The target is a DUF1653 domain-containing protein from Betaproteobacteria.

Target sequence: MNTTAKFQAGDQLIHLKSGGLYRVIGLGKIEANLEDVYVYEAMRNQTLWVRPKAEMEDGRFVRQIG

Starting antibody Fv, numbered sequentially along each chain: VH: EVQLVESGGGLVRPGRSLRLSCTVSGFTFSDYYMSWVRQAPGKGLEWISFIKTKAEDYTKEYAASVKGRFTISRDDSKNIAYLQMNSLKTEDTAVYYCTRDINYNSDYPEDIVIDVWGQGTTVTVSS VL: DIQMTQSPSSLSASVGDRVTITCRTSQDVHDDLAWYQQKPGKAPKLLIFDASKLQTGVPSRFSGSGSGTVFTLTISSLQPEDFAAYYCQQDFRLPWTFGQGTRLEIK

A model of the two together, with the target as the first chain:
């Protein structure tokens, strides 16, 4: 298993465009094409989102330090 | 027809307060983020604040130049956004535009862009 | 904050010319880049969003390209009504920032 993920389950993130706060649920794969994805949660309303790993890690999200 | 109409601008002295209103029509106001953007005379554009929707608990963001002095708010029942400007400075002199911010890309959460601008209202801060 | 620099600051061109305006960003903004037109005494109008997507109702002579830190707005055949200031804007991170503007004058 690849352990080089930028974010880990439980990390709290800031979406830089909007200031929105998110929590990482974990990584997964899309069964059809084995693409790596993050599952993450909007902290405001608990909506779950899925995003390709490369996009999640491209600088649009930053970890809250704390 | 989508319309945003700013009002409340005027001439004020430094240190005073002013409240701008943005009255909207032609769309479901409560579904959209709203911003304020200003343009000083002969200068470029500066985004200064936005307010999210009720679904995001009306969360607000501010540019550093106005944080602590300006307050954005909205009244969804009246279709009005507001900008309360306290402790005004001469560098706050500008045309103030309200804007509608829309998510054109439904593939991403909070992927928003400024799409419609009002005509602006002029604020002049001078002694 | 992400600094936005447009070039040229002003230019003169004739009706029918192809005009290109460049926007450079101090940080990678991916494709989170918009272009606005502002005519004298008027509010800005959205032309292009997400670097290359044409806003509804904008003439097809306008196009945008680029990603990362270098972007261009092109007007393929300049019309008299295109006399205006043009601004780029990044919406990759708060605070959203605008370029200093480019004034386009018709000869």
């Amino acid at each position: 298993m690849n352990t080089t993920a930028k974010f880990q389950a439980g990390d709290q993130l800031i979406h830089l465009k909007s200031g929105g706060l998110y929590r990482v649920i974990g990584l997964g794969k899309i069964e059809a094409n084995l693409e790596d994805v993050y599952v993450y949660e909007a902290m405001r309303n608990q909506t779950l989102w899925v995003r390709p790993k490369a996009e999640m890690e491209d600088g649009r999200f930053v970890r809250q330090i704390g | 027809e989508v319309q945003l109409v700013e009002s409340g601008g005027g001439l004020v002295r430094p240190g005073r307060s002013l409240r701008l209103s943005c009255t909207v029509s032609g769309f479901t106001f409560s579904d959209y983020y709203m911003s304020w953007v200003r343009q000083a005379p002969g200068k470029g554009l500066e985004w200064i604040s936005f307010i999210k929707t009720k679904a995001e608990d009306y969360t607000k963001e501010y540019a550093a130049s106005v944080k602590g002095r300006f307050t954005i708010s909205r009244d969804d029942s009246k279709n009005i956004a507001y900008l309360q400007m306290n402790s005004l400075k001469t560098e706050d002199t500008a045309v103030y535009y309200c804007t509608r911010d829309i998510n054109y890309n439904s593939d991403y959460p909070e992927d928003i862009v400024i799409d419609v601008w009002g005509q602006g209202t002029t604020v002049t801060v001078s002694s | 904050d992400i600094q936005m620099t447009q070039s040229p600051s002003s230019l003169s061109a004739s009706v029918g010319d192809r005009v290109t305006i460049t926007c450079r960003t101090s940080q990678d903004v991916h494709d989170d880049l918009a272009w606005y037109q502002q005519k004298p005494g008027k509010a800005p109008k959205l032309l292009i969003f997400d670097a290359s997507k044409l806003q509804t109702g904008v003439p097809s002579r306008f196009s945008g390209s680029g990603s990362g830190t270098v972007f261009t707005l092109t007007i393929s055949s300049l019309q008299p009504e295109d006399f205006a200031a043009y601004y780029c804007q990044q919406d990759f991170r708060l605070p959203w920032t605008f370029g200093q503007g480019t004034r386009l004058e018709i000869k």

All structures and effects described here are computed, and none comes from experiment.

The first round combines VH Ile112Val with VL His30Leu, and versus the starting design this variant is predicted to be a far stronger binder. In CDR-H3, Ile112 only grazes target Lys17, whereas the smaller valine forms a backbone hydrogen bond to it. In CDR-L1, leucine keeps the histidine's contact with target Asp58 but gives up its hydrogen bond. New contacts also join VH Ala55 to target Asn45, VL Phe92 to target Leu16 and VL Trp96 to target Lys17, suggesting that the whole Fv settles more closely. Both substitutions are retained, and the variant becomes the reference, the design on which later rounds build.

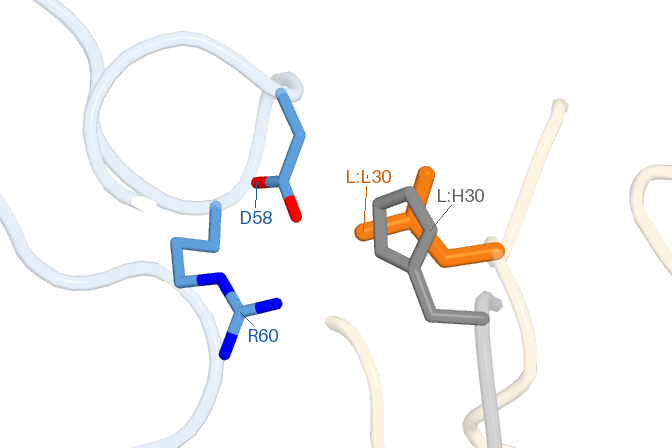
VL His30Leu beside target Asp58 and Arg60, with the old side chain in gray, the new one in orange and target residues in blue. Only one of the repeated predictions is pictured each time, with dashes for its possible hydrogen bonds; only those that persist from model to model count as bonds in the text.

With VH Glu110Ala and VL Trp96Glu, predicted binding drops sharply. In the reference, Glu110 of CDR-H3 hydrogen-bonds to target Ser18 and Tyr22 and forms a salt bridge with target Arg44, none of which a methyl side chain can do. Trp96 of CDR-L3 rests against target Lys17 and bonds to its backbone, and glutamate lacks both the ring and its hydrogen-bond donor. The variant cannot be placed reliably on the target, and either loss could be responsible.

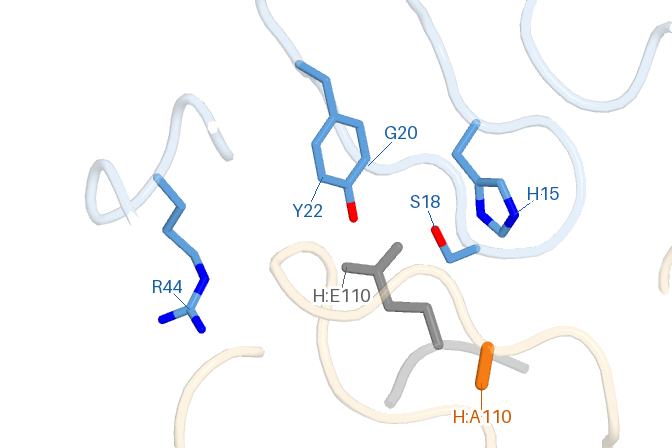
VH Glu110Ala with target Ser18, Tyr22 and Arg44.

Binding strength for the VH Glu110Tyr, VL Phe92Trp variant is computed to be much lower than for the reference. Tyrosine can hydrogen-bond, but it is bulky and offers no charge to target Arg44. Phe92 of CDR-L3 lies against target Leu16, Gly59 and Arg60 and pairs its backbone with that of target Lys17, an arrangement that a larger ring might disturb. No dependable complex emerges to test these explanations.

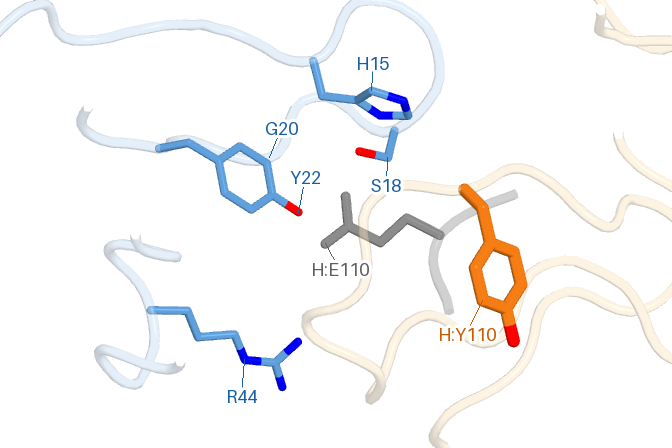
VH Glu110Tyr with target Ser18, Tyr22 and Arg44.

With VH Glu56Asp and VH Glu110Asp, the modelled association improves. Each acid is shortened by one methylene and keeps its partners: Asp56 in CDR-H2 pairs with target Arg44, and Asp110 engages target Ser18, Tyr22 and Arg44. VH Tyr108 now reaches target Glu55, and VL Leu30 meets target Arg60. Shorter, less flexible acids may allow a closer fit, although VH Lys52 now sits near the like charge of target Arg44. The pair enters the reference.

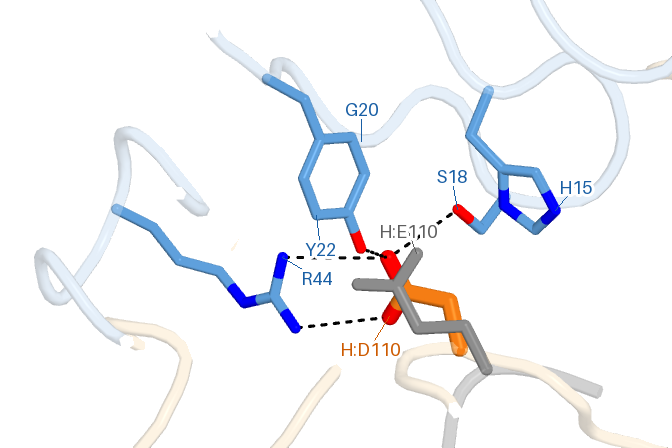
VH Glu110Asp with target Ser18, Tyr22 and Arg44.

The variant carrying VH Lys52Arg and VL Arg93Glu shows improved binding in the prediction. Arg52 in CDR-H2 preserves the hydrogen bond to the backbone of target Ser18 and shifts its packing from that residue to target Arg44. Arginines can stack despite their charge, particularly with acids nearby. Glu93 in CDR-L3 contacts target Leu16 as the arginine did, and its charge may better suit this basic surface. VH Asp56 gains a hydrogen bond to target Asn45 and framework VH Glu61 meets target Gly19, while VL Trp96 loses its packing on target Lys17. Both substitutions are carried forward.

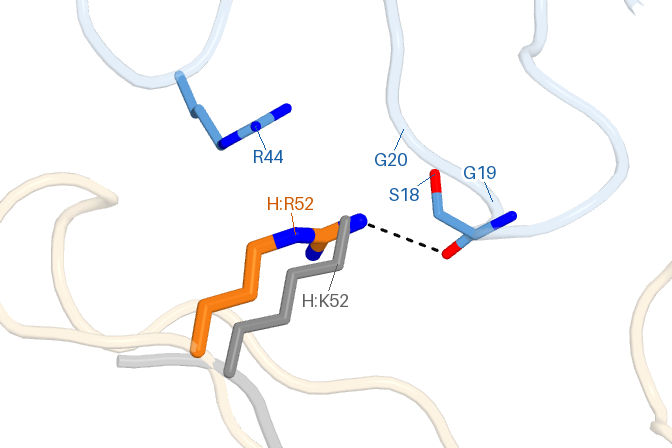
VH Lys52Arg with target Ser18, Gly19, Gly20 and Arg44.

Together, VL Asp32Asn and VL Asp91Glu severely compromise predicted affinity. Asparagine removes the charge with which Asp32 of CDR-L1 binds target Lys17, and glutamate lengthens a CDR-L3 side chain at the edge of the same lysine. Although both changes are conservative, the binding mode becomes uncertain, which suggests that this site is sensitive to charge, geometry or both.

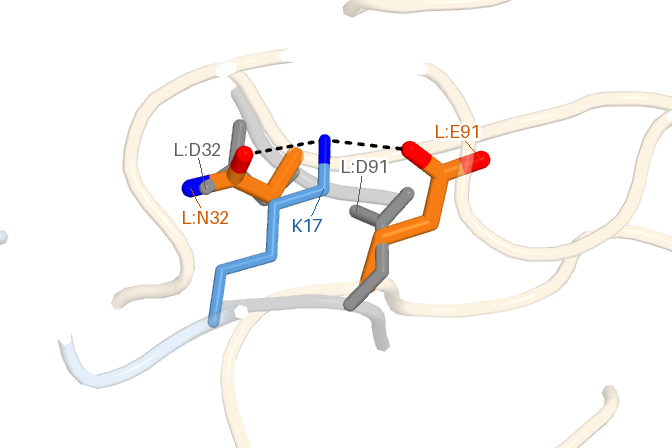
VL Asp32Asn and Asp91Glu around target Lys17.

Versus the reference, the VH Phe50Ile, Tyr108Trp variant is expected to bind far more weakly. Phe50 in CDR-H2 covers target Ser18, whereas isoleucine makes no consistent contact. Tyr108 in CDR-H3 lies across target Arg51, Pro52 and Glu55 and hydrogen-bonds to the last of these. Tryptophan, lacking the hydroxyl, rests on target Trp49 instead. Added contacts from VL Leu30 and Asp91 apparently do not compensate.

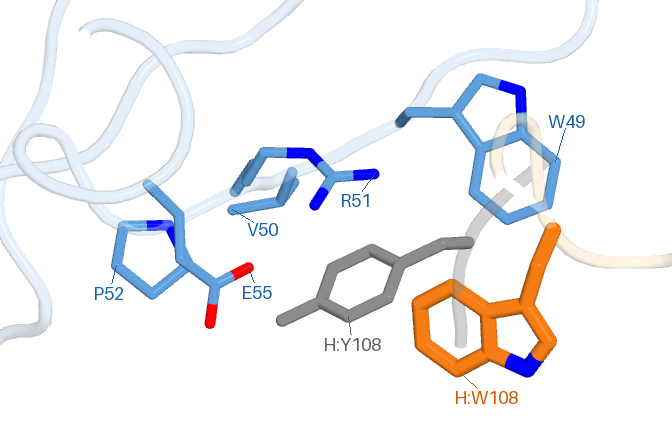
VH Tyr108Trp with target Trp49, Arg51, Pro52 and Glu55.

When VH Asp110Leu and VL Leu30Ile are introduced, computed binding falls steeply, and no credible complex is obtained. Leucine resembles aspartate in shape but can neither hydrogen-bond to target Ser18 and Tyr22 nor pair with target Arg44. Because VL Leu30 only skims target Asp58 and Arg60 in this reference, the missing acid is the likelier cause.

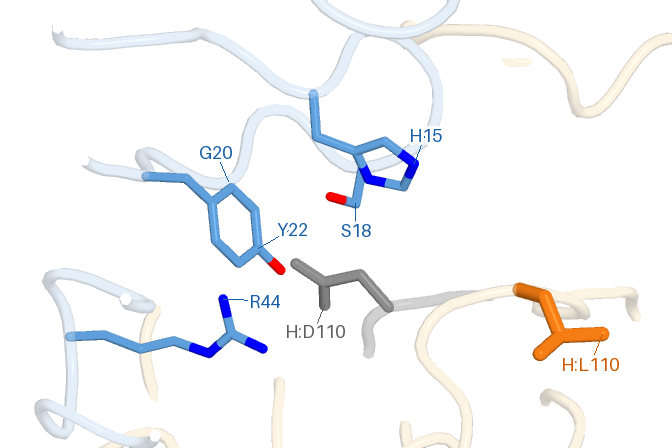
VH Asp110Leu laid onto the reference pose, with target Ser18, Tyr22 and Arg44.

Predicted binding strength with VH Asp56Glu and VH Pro109Val is well below that of the reference. Glu56 still touches target Arg44, but the salt bridge and the hydrogen bond to target Asn45 are gone. Pro109 fits against target Tyr22 and Trp49, while valine merely brushes target Tyr22 and Arg44, and neighbouring VH Tyr108 loses its packing on target Glu55. Since Glu56 formed the salt bridge in earlier designs, the proline may be what holds CDR-H3 in register.

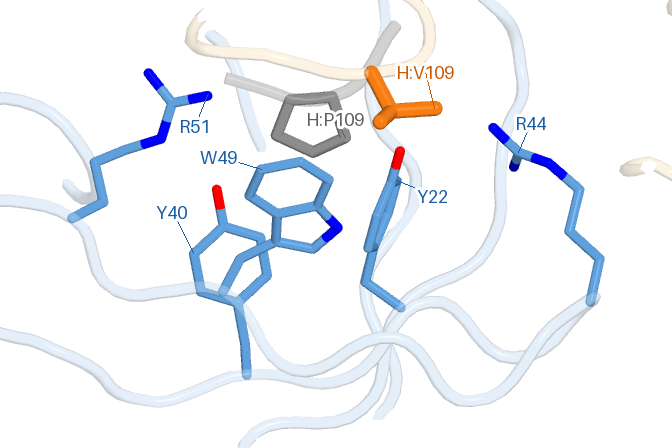
VH Pro109Val with target Tyr22, Arg44 and Trp49.

With VH Asp107Phe and VL Glu93Ile, the modelled association holds about level. Position 107 of CDR-H3 remains peripheral, glancing off target Trp49 and now Val50, and Ile93 contacts target Leu16 as arginine and glutamate did. The salt bridge from VL Asp32 to target Lys17 is lost, perhaps offset by hydrogen bonds from VH Arg52 to target Ser18 and from VH Val112 to target Lys17. Neither substitution is adopted.

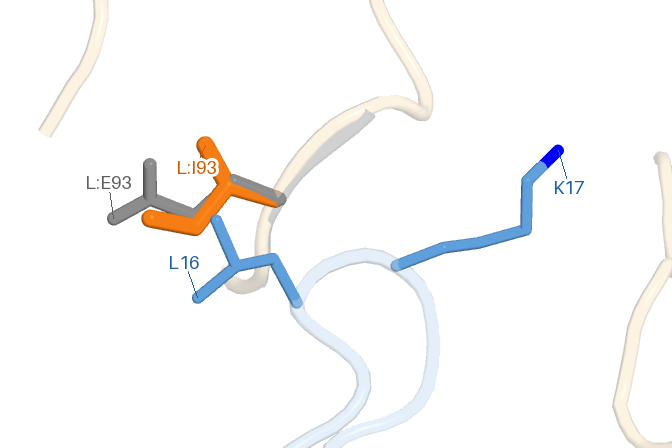
VL Glu93Ile with target Leu16 and Lys17.

The VH Arg52Leu, Tyr108Glu variant shows greatly reduced binding in the model. Leucine cannot donate the hydrogen bond to target Ser18 and has no lasting contact. Glu108 exchanges the tyrosine's broad packing for a salt bridge with target Arg51. The Fv appears to shift, as VH Asp110 gains target Arg51 and Arg60 while VH Ala55 and Asp56 release target Asn45. New charge pairs thus need not mean a better fit.

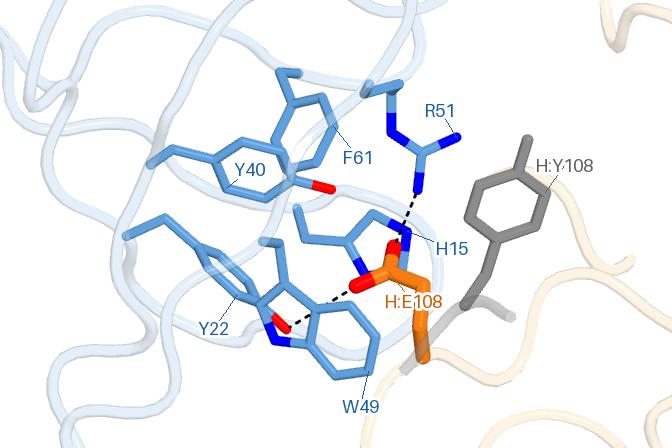
VH Tyr108Glu with target Tyr22, Trp49 and Arg51, the reference binder laid onto the new pose.

Pairing VH Tyr108Glu with VL Leu30Tyr cuts predicted affinity heavily. Glu108 forms salt bridges with target Arg51 and Arg60, and Tyr30 recovers the hydrogen bond to the backbone of target Asp58 that histidine once made. VH Arg52 is intact here, so losing the VH Tyr108 ring, and its contact with target Pro52 and Glu55, is a plausible cost shared with the previous round.

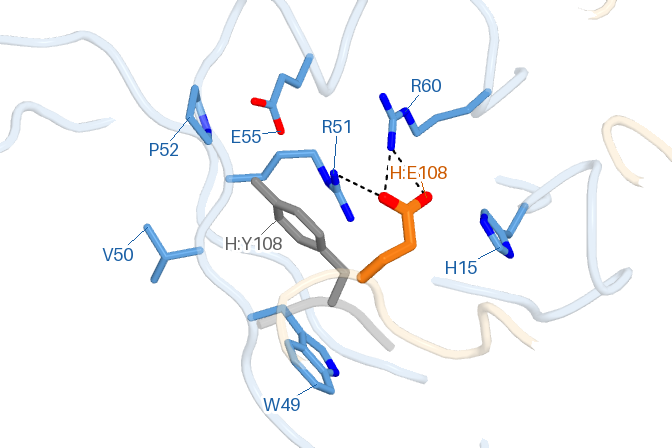
VH Tyr108Glu with target Arg51, Pro52, Glu55 and Arg60.

Versus the reference, the VH Ser106Trp, Asp110Tyr variant is probably a much weaker binder, with no trustworthy predicted placement. Ser106 of CDR-H3 has only marginal contact with target Trp49, and tryptophan adds considerable bulk there. Tyrosine again removes the carboxylate that links target Ser18, Tyr22 and Arg44, consistent with a need for an acid at VH 110.

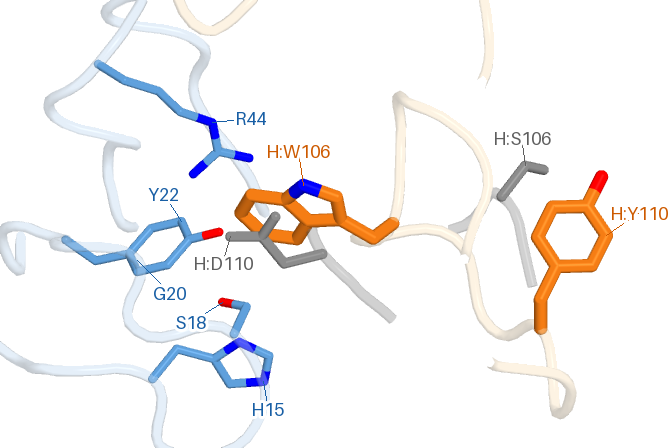
VH Asp110Tyr and Ser106Trp laid onto the reference pose, with target Ser18, Tyr22 and Arg44.

If VH Tyr108Lys and VL Phe92Leu are made together, predicted binding declines markedly. Lysine could in principle pair with target Glu55, but it brings a positive charge toward target Arg51 and offers no flat face to target Pro52. Leucine provides less surface than phenylalanine for target Leu16, Gly59 and Arg60. These remain inferences, because the modelled complex is unreliable.

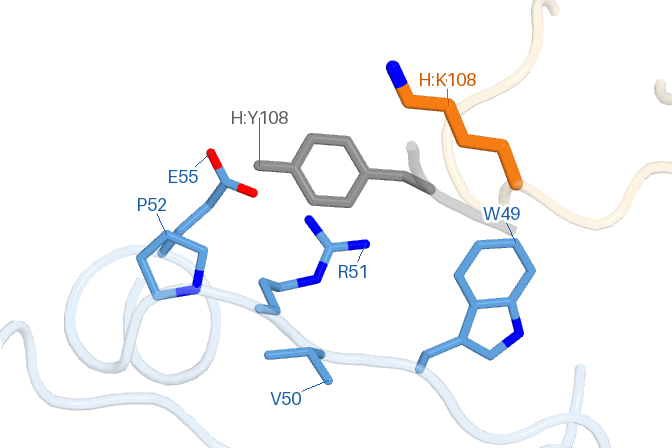
VH Tyr108Lys with target Arg51, Pro52 and Glu55.

Computed binding strength for VH Arg52Ile with VH Ser106Tyr is far lower than for the reference. Isoleucine scarcely reaches target Arg44 and, like leucine, cannot bond to target Ser18. Tyr106 finds no stable partner. VH Asp110 also loses its hydrogen bond to target Ser18, and VH Tyr108 moves from target Glu55 toward Trp49. Removing the like-charge pairing at VH 52 brings no apparent benefit.

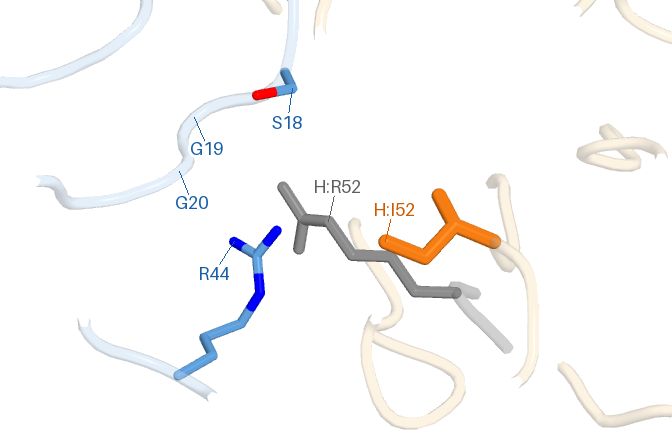
VH Arg52Ile with target Ser18, Gly19, Gly20 and Arg44.

With VH Pro109Ser and VL Leu30Phe, the predicted association deteriorates greatly, and the Fv's position is left unresolved. Serine frees the CDR-H3 backbone and removes the ring that contacts target Tyr22 and Trp49, while phenylalanine enlarges a peripheral residue near target Asp58 and Arg60. The result echoes the valine variant in pointing to the proline, without isolating it.

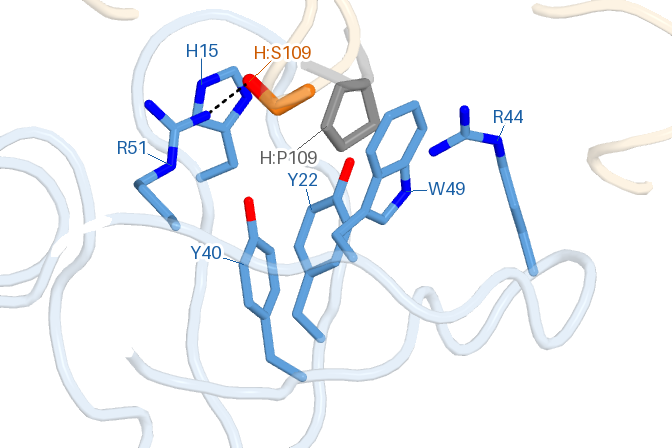
VH Pro109Ser with target Tyr22, Arg44 and Trp49.

The VH Ser106Ile, VL Asp32Trp variant shows reduced binding in the prediction. Isoleucine stays at the margin of target Trp49, as serine did. Tryptophan replaces the salt bridge to target Lys17 with packing on Lys17 and Arg60, and VH Tyr108 loses its packing on target Glu55. The ring may partly compensate for the acid, but the reference stands.

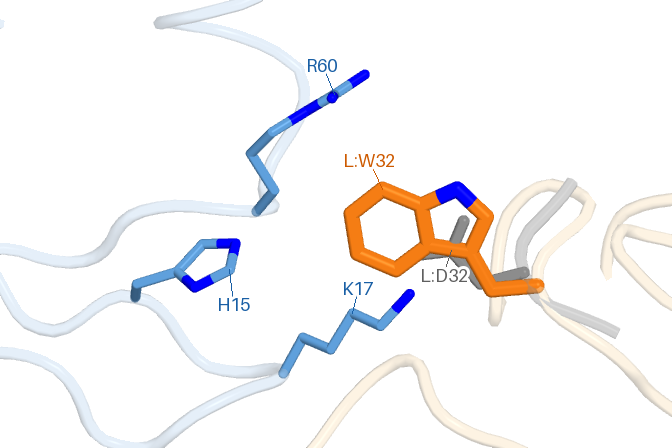
VL Asp32Trp with target His15, Lys17 and Arg60.

The best design is therefore the reference established in round five. It carries VH Lys52Arg, Glu56Asp, Glu110Asp and Ile112Val with VL His30Leu and Arg93Glu, has a confidently modelled interface, and is predicted to bind far better than the starting Fv.

Final sequence: VH: EVQLVESGGGLVRPGRSLRLSCTVSGFTFSDYYMSWVRQAPGKGLEWISFIRTKADDYTKEYAASVKGRFTISRDDSKNIAYLQMNSLKTEDTAVYYCTRDINYNSDYPDDVVIDVWGQGTTVTVSS VL: DIQMTQSPSSLSASVGDRVTITCRTSQDVLDDLAWYQQKPGKAPKLLIFDASKLQTGVPSRFSGSGSGTVFTLTISSLQPEDFAAYYCQQDFELPWTFGQGTRLEIK

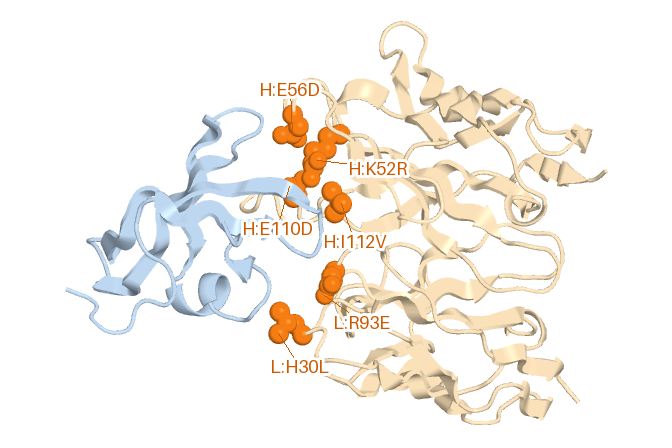
The final complex, with the target in pale blue, the binder in pale orange and side chains that differ from the start as orange spheres.

The predictions favor a binder that surrounds the target's Leu16 to Ser18 loop and meets nearby basic residues with well-placed acids. At VH 110 they favor a carboxylate for target Ser18, Tyr22 and Arg44, with aspartate at both VH 110 and VH 56 faring better than the glutamate pair. VH 52 suits a long hydrogen-bond donor such as arginine. Target Lys17 is met by VL Asp32 and VH Asp111, while VL Phe92, Leu94 and Trp96 bond to the loop's backbone. Rings are preferred at VH Phe50 over target Ser18, at VH Tyr108 across target Arg51, Pro52 and Glu55, and at VH Pro109 against target Tyr22 and Trp49. VH 107 and VL 93 appear tolerant.

Every round changed two residues, so these individual preferences are inferred. Within that limit, the predictions argue against neutralizing VH 110, placing aliphatic residues at VH 52, trading the VH Tyr108 ring for a charge, replacing VH Pro109 or adding bulk at VH 106.